# An antibody Fv against a phage gp6-like connector protein

Our target was the phage gp6-like head-tail connector protein from Lactobacillales.

Target sequence: MTEQEKVDLLPIFKERMHIFHDSEDDNLKAIIEGSKSEIKRMTGSDDLNIIGIRELVLERSRYVYNDSVEFFEDNFQAQILGMSAVISETEVTGDESVSTPEDK

Starting Fv, numbered sequentially along each chain: VH: EVQLVQSGAEVKKPGASVKVSCKASGYTFTDYNIHWVRQAPGQGLEWIGGIILFGNKLIYRRKFQGRVTMTADTSTSTVYMELSSLRSEDTAVYYCARTLMGRLAYWGQGTLVTVSS VL: DVQVTQSPSSLSASVGDRVTITCRSSQSLTDSKGKKYLSWYLHKPGKAPQLLIYEASNRASGVPDRFSGSGSGTDFTLTISSLQPEDFATYYCMQPYDRITTFGQGTKVEIK

Predicted starting complex, target first:
Amino acid sequence: MTEQEKVDLLPIFKERMHIFHDSEDDNLKAIIEGSKSEIKRMTGSDDLNIIGIRELVLERSRYVYNDSVEFFEDNFQAQILGMSAVISETEVTGDESVSTPEDK
Amino acid sequence: EVQLVQSGAEVKKPGASVKVSCKASGYTFTDYNIHWVRQAPGQGLEWIGGIILFGNKLIYRRKFQGRVTMTADTSTSTVYMELSSLRSEDTAVYYCARTLMGRLAYWGQGTLVTVSS
Amino acid sequence: DVQVTQSPSSLSASVGDRVTITCRSSQSLTDSKGKKYLSWYLHKPGKAPQLLIYEASNRASGVPDRFSGSGSGTDFTLTISSLQPEDFATYYCMQPYDRITTFGQGTKVEIK
């Protein structure tokens, strides 16, 4: 067990969803990890320190849990596109060859 | 520190409605849910229901379904409970409480609602 | 709905007494991983209720060690090992199993 697994979103996801039992924890962890992967694909980031990314991961996980994930992208299209644009603008490719607002 | 501050006492006539507010502070409002509990004079604690902010889901004890509505305003971190078609037996102190993994760890100060003709 | 029933409904006791209150549920409140869905609250007139014990046996923050909880399945107990003047109050068990929350009817602890 690594420290990264101890810091995942499981406790907050359970609290938000009003799930207080532990009987589904393995499934909930799998849902959250799948959501991190999909949000990274859609936006370019799985950094949970970015509030918008954290919220998208939690929301997608709610849709998966409720067997409604096919509606997630349409319902969150604006938030996904907005986060994708923000992530693109702040990305550094290691040499800062593009004029960005990023401070040195 | 977690704080729940409720609106003041109300006096209502039978058949009216009452709306009690519960303003939360000291935590990330959308991470936790608010339940409502009341105590009528000479009676025990009675759970009314709760609002699950994430996905805007509501749960009610069956005896209150149809007469109780709960809403939230995330911009002010405030939850509201409205009870309609009031009867004298609805006279009670109404509490909001914040959950923590199924337990009611933090409570508001209570709001006395008196229903009298 | 899961119902919880307390015993006794009231009791009279003196400072220093050991007090035991029981709570029985209509179905098991212990899950397959051993988690116990039962909490205890103290309530005084004019004050908000106070969480004492959660998950059957864990004391909430700031709760004196004279309060202890035990039990599993359908039978749970709150014990006050040496009653203090501030402990005269009404005590409630509560279960939050499966989203619906239910309180016991309460046990009033009065001065003898």
């Amino acid at each position: 067990m690594t420290e990264q697994e101890k810091v995942d979103l499981l406790p907050i996801f359970k609290e938000r969803m009003h799930i207080f039992h532990d009987s589904e924890d393995d499934n909930l962890k799998a849902i959250i990890e799948g959501s991190k992967s999909e949000i990274k694909r859609m936006t370019g980031s799985d950094d949970l320190n970015i509030i918008g990314i954290r919220e998208l991961v939690l929301e997608r996980s709610r849709y998966v849990y409720n067997d409604s994930v096919e509606f997630f992208e349409d319902n969150f299209q604006a938030q996904i596109l907005g986060m994708s644009a923000v992530i693109s603008e702040t990305e550094v490719t290691g040499d800062e060859s593009v004029s960005t607002p990023e401070d040195k | 520190e977690v704080q729940l501050v409720q609106s003041g006492a109300e006096v209502k006539k039978p058949g009216a409605s009452v709306k009690v507010s519960c303003k939360a502070s000291g935590y990330t409002f959308t991470d936790y849910n608010i339940h409502w509990v009341r105590q009528a004079p000479g009676q025990g604690l009675e759970w009314i229901g709760g609002i699950i902010l994430f996905g805007n889901k509501l749960i009610y004890r069956r005896k209150f379904q149809g007469r109780v509505t709960m809403t939230a305003d995330t911009s002010t971190s405030t939850v509201y409970m409205e009870l309609s078609s009031l009867r004298s037996e609805d006279t009670a102190v109404y509490y909001c409480a914040r959950t923590l993994m199924g337990r009611l760890a933090y409570w508001g100060q209570g709001t006395l609602v008196t229903v009298s003709s | 709905d899961v119902q919880v029933t307390q015993s006794p409904s009231s009791l009279s006791a003196s400072v220093g007494d050991r007090v035991t209150i029981t709570c029985r549920s209509s179905q098991s409140l212990t899950d397959s991983k051993g988690k116990k869905y039962l909490s205890w609250y103290l309530h005084k007139p004019g004050k908000a209720p106070q969480l004492l014990i959660y998950e059957a046996s864990n004391r909430a923050s700031g709760v004196p060690d004279r309060f202890s909880g035990s039990g599993s399945g359908t039978d749970f107990t709150l014990t006050i090992s040496s009653l203090q003047p501030e402990d005269f109050a009404t005590y409630y068990c509560m279960q939050p199993y499966d989203r619906i929350t239910t309180f016991g009817q309460g046990t009033k602890v009065e001065i003898k």

Every structure here came from a model, and every effect on binding was computed rather than measured.

## The heavy-chain loops and the CDR-L1 edge

We began with the heavy-chain mutant H:Thr28Ile/H:Phe54Trp/H:Met101Leu, and predicted affinity rose. In CDR-H2, H:Phe54 had rested against Phe13, Arg16, Met17, Leu58, Glu59 and Arg62 (target residues carry no H: or L: prefix). Tryptophan kept these neighbours and added a hydrogen bond to Glu59, which a phenyl ring cannot donate. In CDR-H3, H:Leu101 retained methionine's contacts with Lys14 and Phe20 and extended its packing to Pro11 and Glu15, while H:Ile28 in CDR-H1 just reached Ile51 and Arg54. The credit could not be divided, and all three mutations entered the parent sequence, the best design so far.

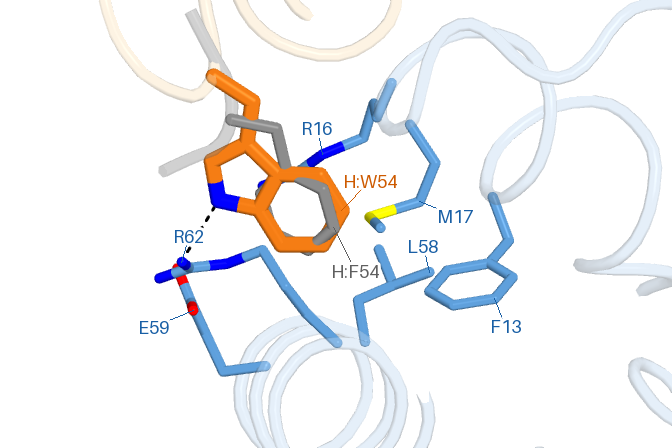
H:Phe54Trp among target Phe13, Arg16, Met17, Leu58, Glu59 and Arg62, with the old side chain gray, the new one orange and target residues blue. Throughout, dashed lines are the polar contacts of just the one model drawn; only those that persist from model to model count as bonds in the text.

On the light chain, L:Asp31Leu brought a large predicted loss. This CDR-L1 aspartate had only grazed His21 and Asp22, and leucine packed against both. However, L:Lys35 lost its hydrogen bond to the Phe20 backbone, and H:Leu101 came off Phe20. The added packing apparently cost more valuable contacts nearby.

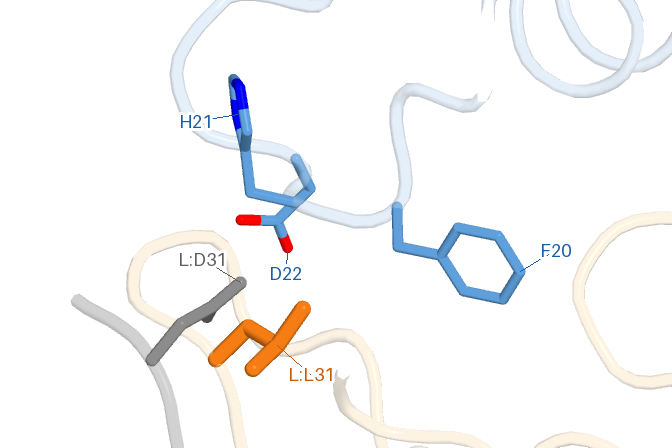
L:Asp31Leu beside target Phe20, His21 and Asp22.

With L:Asp31His/L:Pro96Met, predicted affinity fell. Histidine settled against His21 and Ser23, and methionine in CDR-L3 firmed up a faint contact with Phe20. Across the interface, though, H:Asn33 lost hydrogen bonds to Glu15, which may have outweighed those additions.

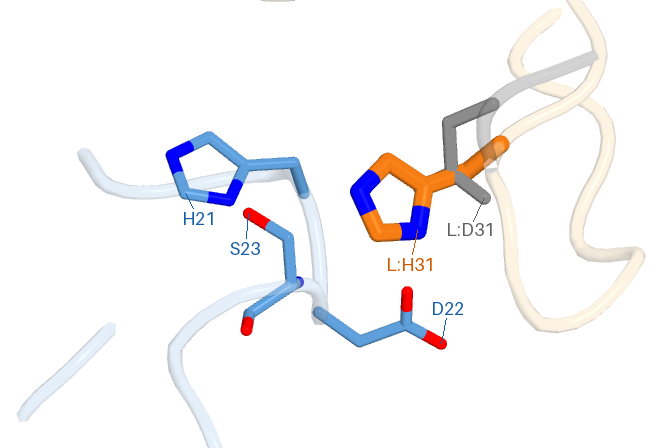
L:Asp31His beside target His21, Asp22 and Ser23.

Back in CDR-H1, H:Thr30Asp was predicted to stabilize the complex. Threonine had merely brushed Arg16, whereas aspartate hydrogen-bonded to it through its own backbone. No salt bridge appeared, so the benefit may have come from how the loop sat. The mutation was carried forward.

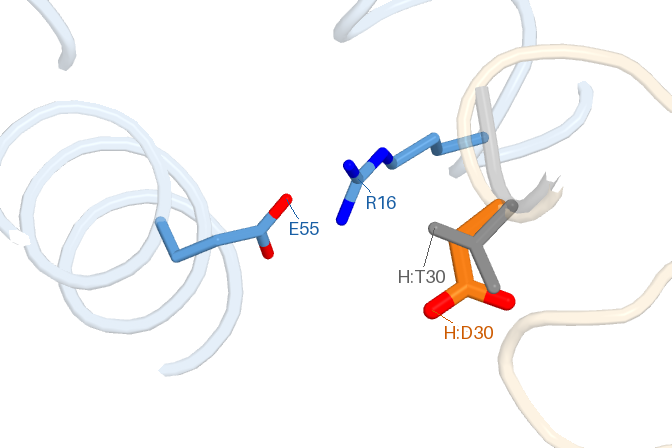
H:Thr30Asp with target Arg16 and Glu55.

## CDR-H2, CDR-H3 and the flanking loops

Next came H:Ile52Leu/H:Trp54Pro/H:Leu101Tyr, for which predicted affinity fell sharply. In the parent sequence, these positions covered His18, the helical patch around Met17 and Leu58, and the surface around Lys14 and Phe20. The mutant could not be placed reliably, so its contacts were unknown. Proline removed a broad ring and constrained the backbone, making it a plausible but unproven cause.

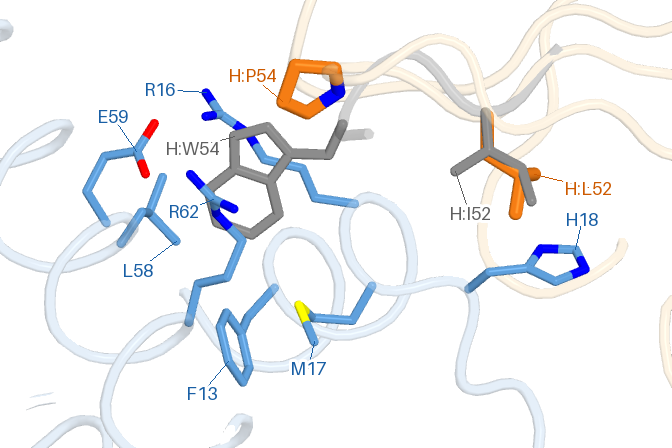
H:Trp54Pro/H:Ile52Leu laid onto the parent sequence's pose, with target Phe13, Arg16, Met17, His18, Leu58, Glu59 and Arg62.

H:Ile52Ala/H:Leu101Ile gave a large predicted loss. Alanine still touched His18, with less surface to offer. Isoleucine kept Lys14, Phe20 and the backbone hydrogen bond to Glu15, but no longer packed against Pro11 or Glu15. Its branch lies closer to the backbone than leucine's and may have fitted poorly, although the smaller alanine could equally have been responsible.

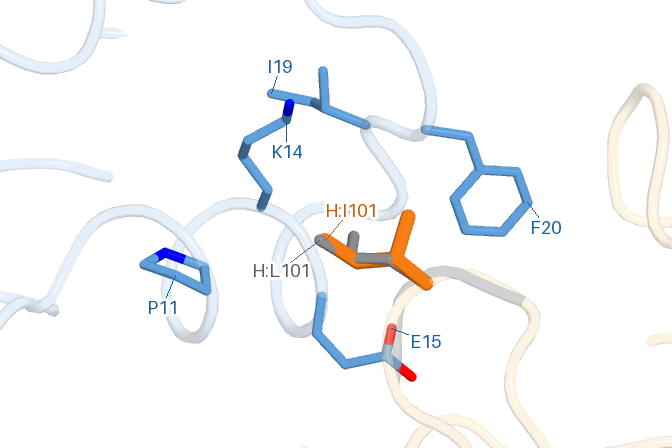
H:Leu101Ile among target Pro11, Lys14, Glu15, Ile19 and Phe20.

The pair H:Asp30Trp/L:Asp31Lys was predicted to destabilize the complex severely. Tryptophan gave up the backbone hydrogen bond to Arg16 and only skimmed that residue and Glu55. The new lysine hardly engaged Asp22, while L:Lys35 lost both its salt bridge there and its bond to the Phe20 backbone. Adding a positive charge near an acid had not created a new ion pair with it.

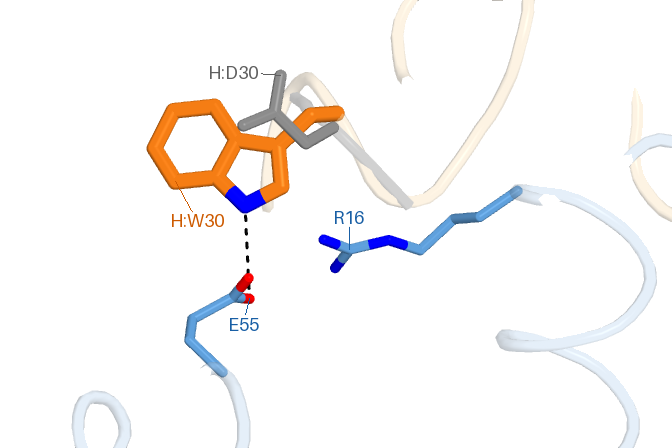
H:Asp30Trp near target Arg16 and Glu55.

Predicted affinity fell with H:Trp54Phe/H:Thr99Ser. The restored phenylalanine lacked the hydrogen bond to Glu59 and, in this model, the packing against Phe13 and Leu58. Serine in CDR-H3 stayed at the fringe of Glu15, as threonine had. The smaller ring therefore looked the likelier cause.

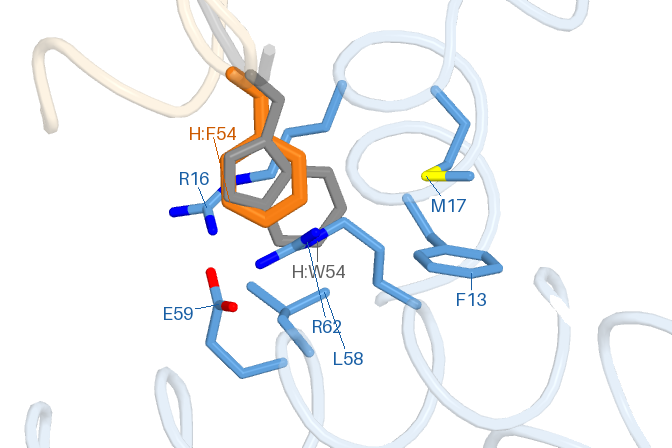
H:Trp54Phe among target Phe13, Arg16, Met17, Leu58, Glu59 and Arg62.

For H:Thr99Arg/L:Lys33Arg, the predicted loss was large. L:Arg33 traded lysine's contact with Ser23 for a hydrogen bond to the Asp22 backbone and a salt bridge to Asp26. Yet H:Arg99 made only glancing contacts with Glu15, His18 and Phe20, and H:Leu101 stopped packing against Glu15 and Phe20. A bulky residue at H:99 may have disturbed the centre more than new bonds at the edge could repay.

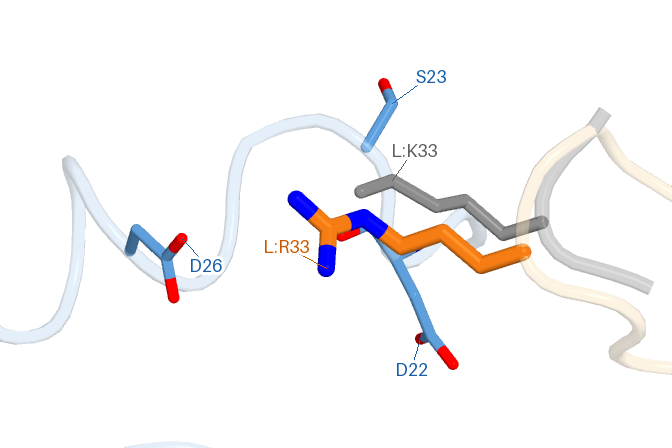
L:Lys33Arg with target Asp22, Ser23 and Asp26.

H:Asp30Leu/H:Ile59Asp/H:Thr99Val left predicted affinity about where it was. Leucine lost the backbone hydrogen bond to Arg16, while aspartate in CDR-H2 turned a marginal contact with His18 into a hydrogen bond. Valine, similar in size to threonine, stayed on the margin of Glu15. The effects may have cancelled, or each may simply have been small. The parent sequence stood.

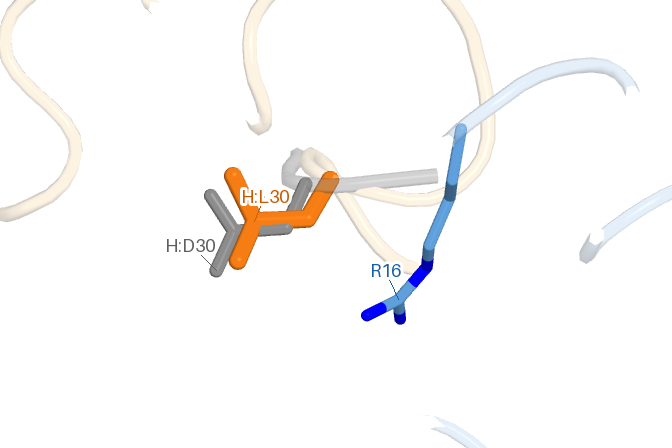
H:Asp30Leu next to target Arg16.

With H:Trp54Phe/H:Leu100Gln, predicted affinity fell steeply. Here phenylalanine kept all of tryptophan's packing partners but lacked the bond to Glu59. Glutamine in CDR-H3 loosened leucine's contact with Glu15, and H:Asn33 lost hydrogen bonds to that glutamate, although H:Thr99 gained one. Since the earlier phenylalanine mutant had suffered less, a polar residue at H:100 probably added to the cost.

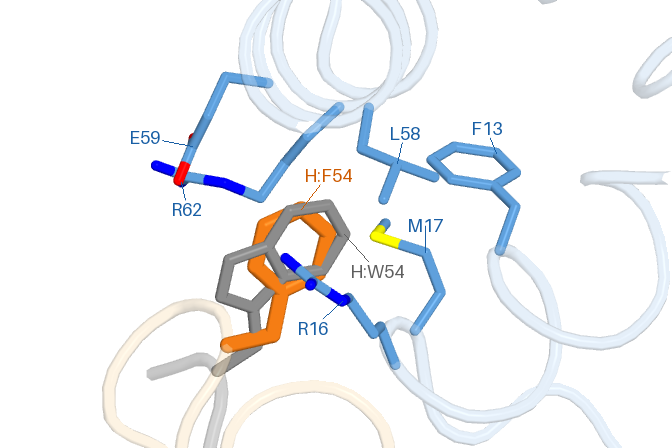
H:Trp54Phe facing target Phe13, Arg16, Met17, Leu58, Glu59 and Arg62.

## Around target Glu15 and the Phe20 loop

H:Thr99Ser/L:Ile100Val produced a predicted gain, and both mutations joined the parent sequence. Serine, like threonine, scarcely touched Glu15, and neither side chain at L:100 in CDR-L3 made steady contact with the target. The only addition was packing between H:Asn33 and Glu15. The contacts did little to explain this result, though slightly smaller side chains may have helped the loops settle.

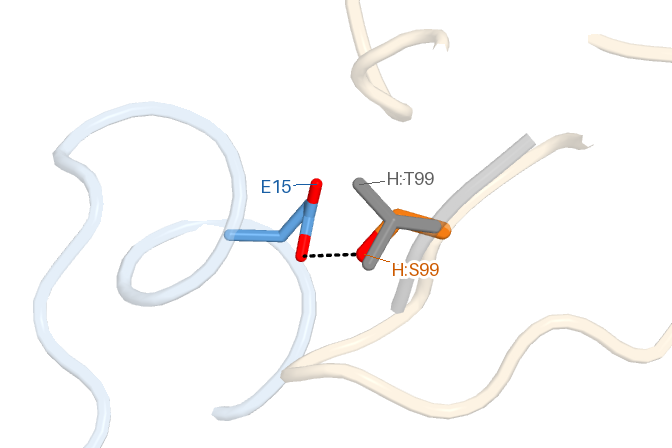
H:Thr99Ser beside target Glu15.

Then H:Asp30Leu/H:Leu100Met made no appreciable difference to predicted affinity and was not kept. Methionine preserved leucine's contact with Pro11 and also reached Glu15. Replacing H:Asp30 removed the backbone hydrogen bond to Arg16, but also took a negative charge away from Glu55. That trade might explain why both mutants containing H:Leu30 broke even.

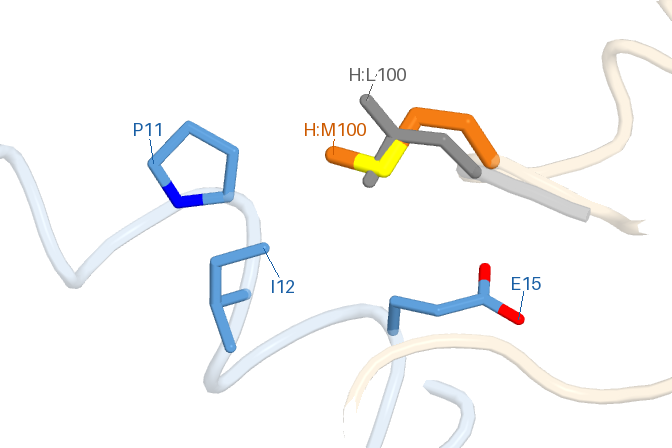
H:Leu100Met with target Pro11, Ile12 and Glu15.

The single mutation L:Lys35Arg was predicted to destabilize the complex. Lysine in CDR-L1 had bonded to the Phe20 backbone and formed a salt bridge with Asp22. Arginine did neither, yet remained near the like charge of Lys14. Because the charge was unchanged, this site seemed to depend on lysine's reach and compact tip.

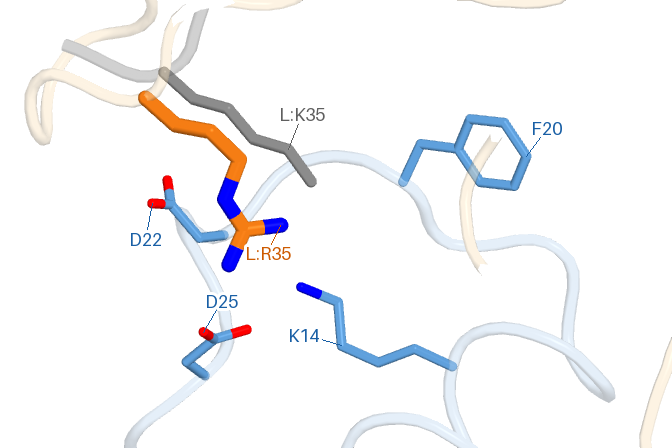
L:Lys35Arg among target Lys14, Phe20, Asp22 and Asp25.

H:Tyr32Phe/H:Ile52Ser/L:Tyr37His led to a large predicted loss. Phenylalanine in CDR-H1 kept Ile12 and added Met1, and serine still met His18. In CDR-L1, histidine barely reached Phe20, where tyrosine had packed, and L:Lys35 lost its bond to the Phe20 backbone. Looser contact with Phe20 was one plausible reason; shrinking H:Ile52, as in the alanine mutant, was another.

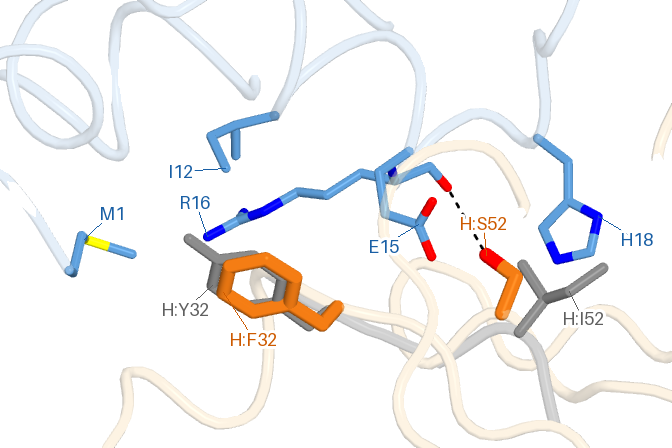
H:Tyr32Phe/H:Ile52Ser with target Met1, Ile12, Glu15, Arg16 and His18.

## The target's helical face

At the CDR-H2 contact, H:Trp54Ser made predicted affinity fall sharply. Serine only brushed Arg16 and Arg62, leaving the rest of tryptophan's patch uncovered and making no bond to Glu59. H:Asp30 also lost its backbone bond to Arg16. This mutation came alone, so it gave the clearest evidence for the predicted value of the large ring.

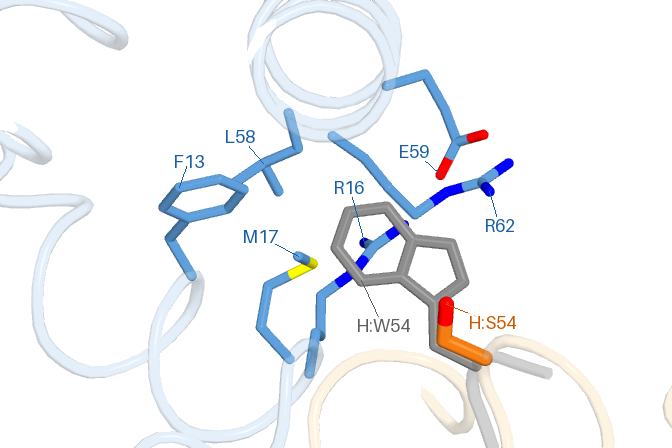
H:Trp54Ser among target Phe13, Arg16, Met17, Leu58, Glu59 and Arg62.

In CDR-H3, H:Leu101Gly caused a predicted loss. Glycine preserved the backbone hydrogen bond to Glu15 but had no side chain to lay against Lys14, Glu15 and Phe20. With no contacts changing elsewhere, leucine's packing appeared to matter in its own right, though glycine's flexibility could also have contributed.

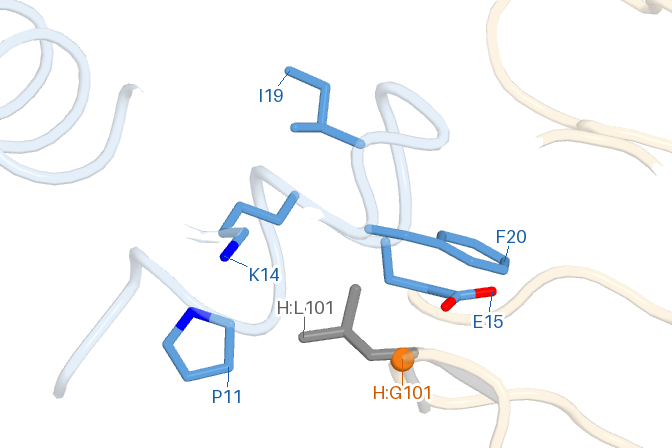
H:Leu101Gly beside target Pro11, Lys14, Glu15, Ile19 and Phe20.

H:Asp31Lys/H:Trp54Arg/H:Ser99His was predicted to destabilize the complex greatly. No dependable binding geometry emerged, leaving only the old contacts to reason from. H:Asp31 had touched Ile12 and formed salt bridges with Arg16 and Arg54, while H:Trp54 had lain against Arg16 and Arg62. Positive charges at both positions probably repelled these arginines, and histidine may have crowded the space near Glu15.

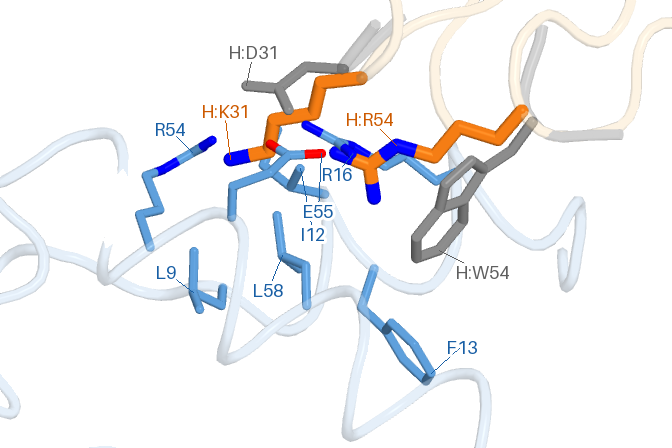
H:Trp54Arg/H:Asp31Lys laid onto the parent sequence's pose, with target Leu9, Ile12, Phe13, Arg16, Arg54, Glu55 and Leu58.

## The whole interface

The best design overall carried H:Thr28Ile/H:Thr30Asp/H:Phe54Trp/H:Thr99Ser/H:Met101Leu/L:Ile100Val. It showed a large predicted gain over the start, and its interface was modelled with confidence.

Its sequence: VH: EVQLVQSGAEVKKPGASVKVSCKASGYIFDDYNIHWVRQAPGQGLEWIGGIILWGNKLIYRRKFQGRVTMTADTSTSTVYMELSSLRSEDTAVYYCARSLLGRLAYWGQGTLVTVSS VL: DVQVTQSPSSLSASVGDRVTITCRSSQSLTDSKGKKYLSWYLHKPGKAPQLLIYEASNRASGVPDRFSGSGSGTDFTLTISSLQPEDFATYYCMQPYDRVTTFGQGTKVEIK

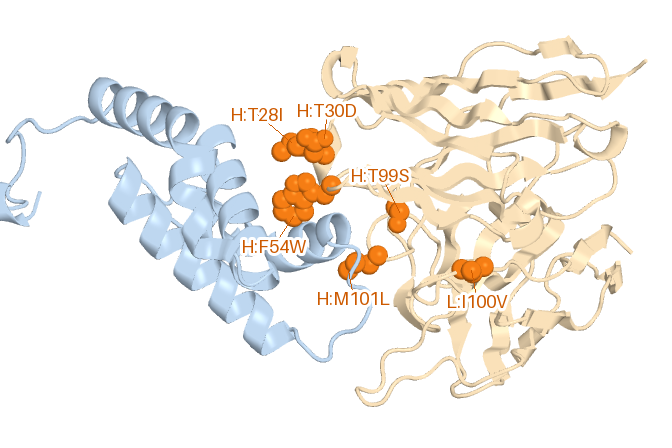
The whole final complex, with the target pale blue, the binder pale orange and side chains that differ from the start as orange spheres.

So what did this target want from a binder? On its helices, the predictions favored a large aromatic at H:54, preferably tryptophan, which covered the patch around Met17 and Leu58 and bonded to Glu59. Nearby, they favored an acidic CDR-H1, with H:Asp31 paired to Arg16 and Arg54. Aspartate improved on threonine at H:30, although leucine was tolerated there alongside other mutations.

Around Glu15, the preferred designs had leucine at H:101, a hydrophobic side chain at H:100 and a small one at H:99, with H:Asn33 supplying hydrogen bonds. Along the target loop, they kept H:Ile52 against His18, L:Tyr37 against Phe20, and specifically lysine at L:35, linking the Phe20 backbone and Asp22.

The predictions argued against stripping the side chains from H:54 or H:101. Less directly, because these mutations came in combinations, they disfavored shrinking H:52, enlarging H:99, replacing L:Asp31 and facing the target's arginines with positive charges. Extra contacts at the light-chain edge brought no predicted gain when those around Glu15 and Phe20 gave way.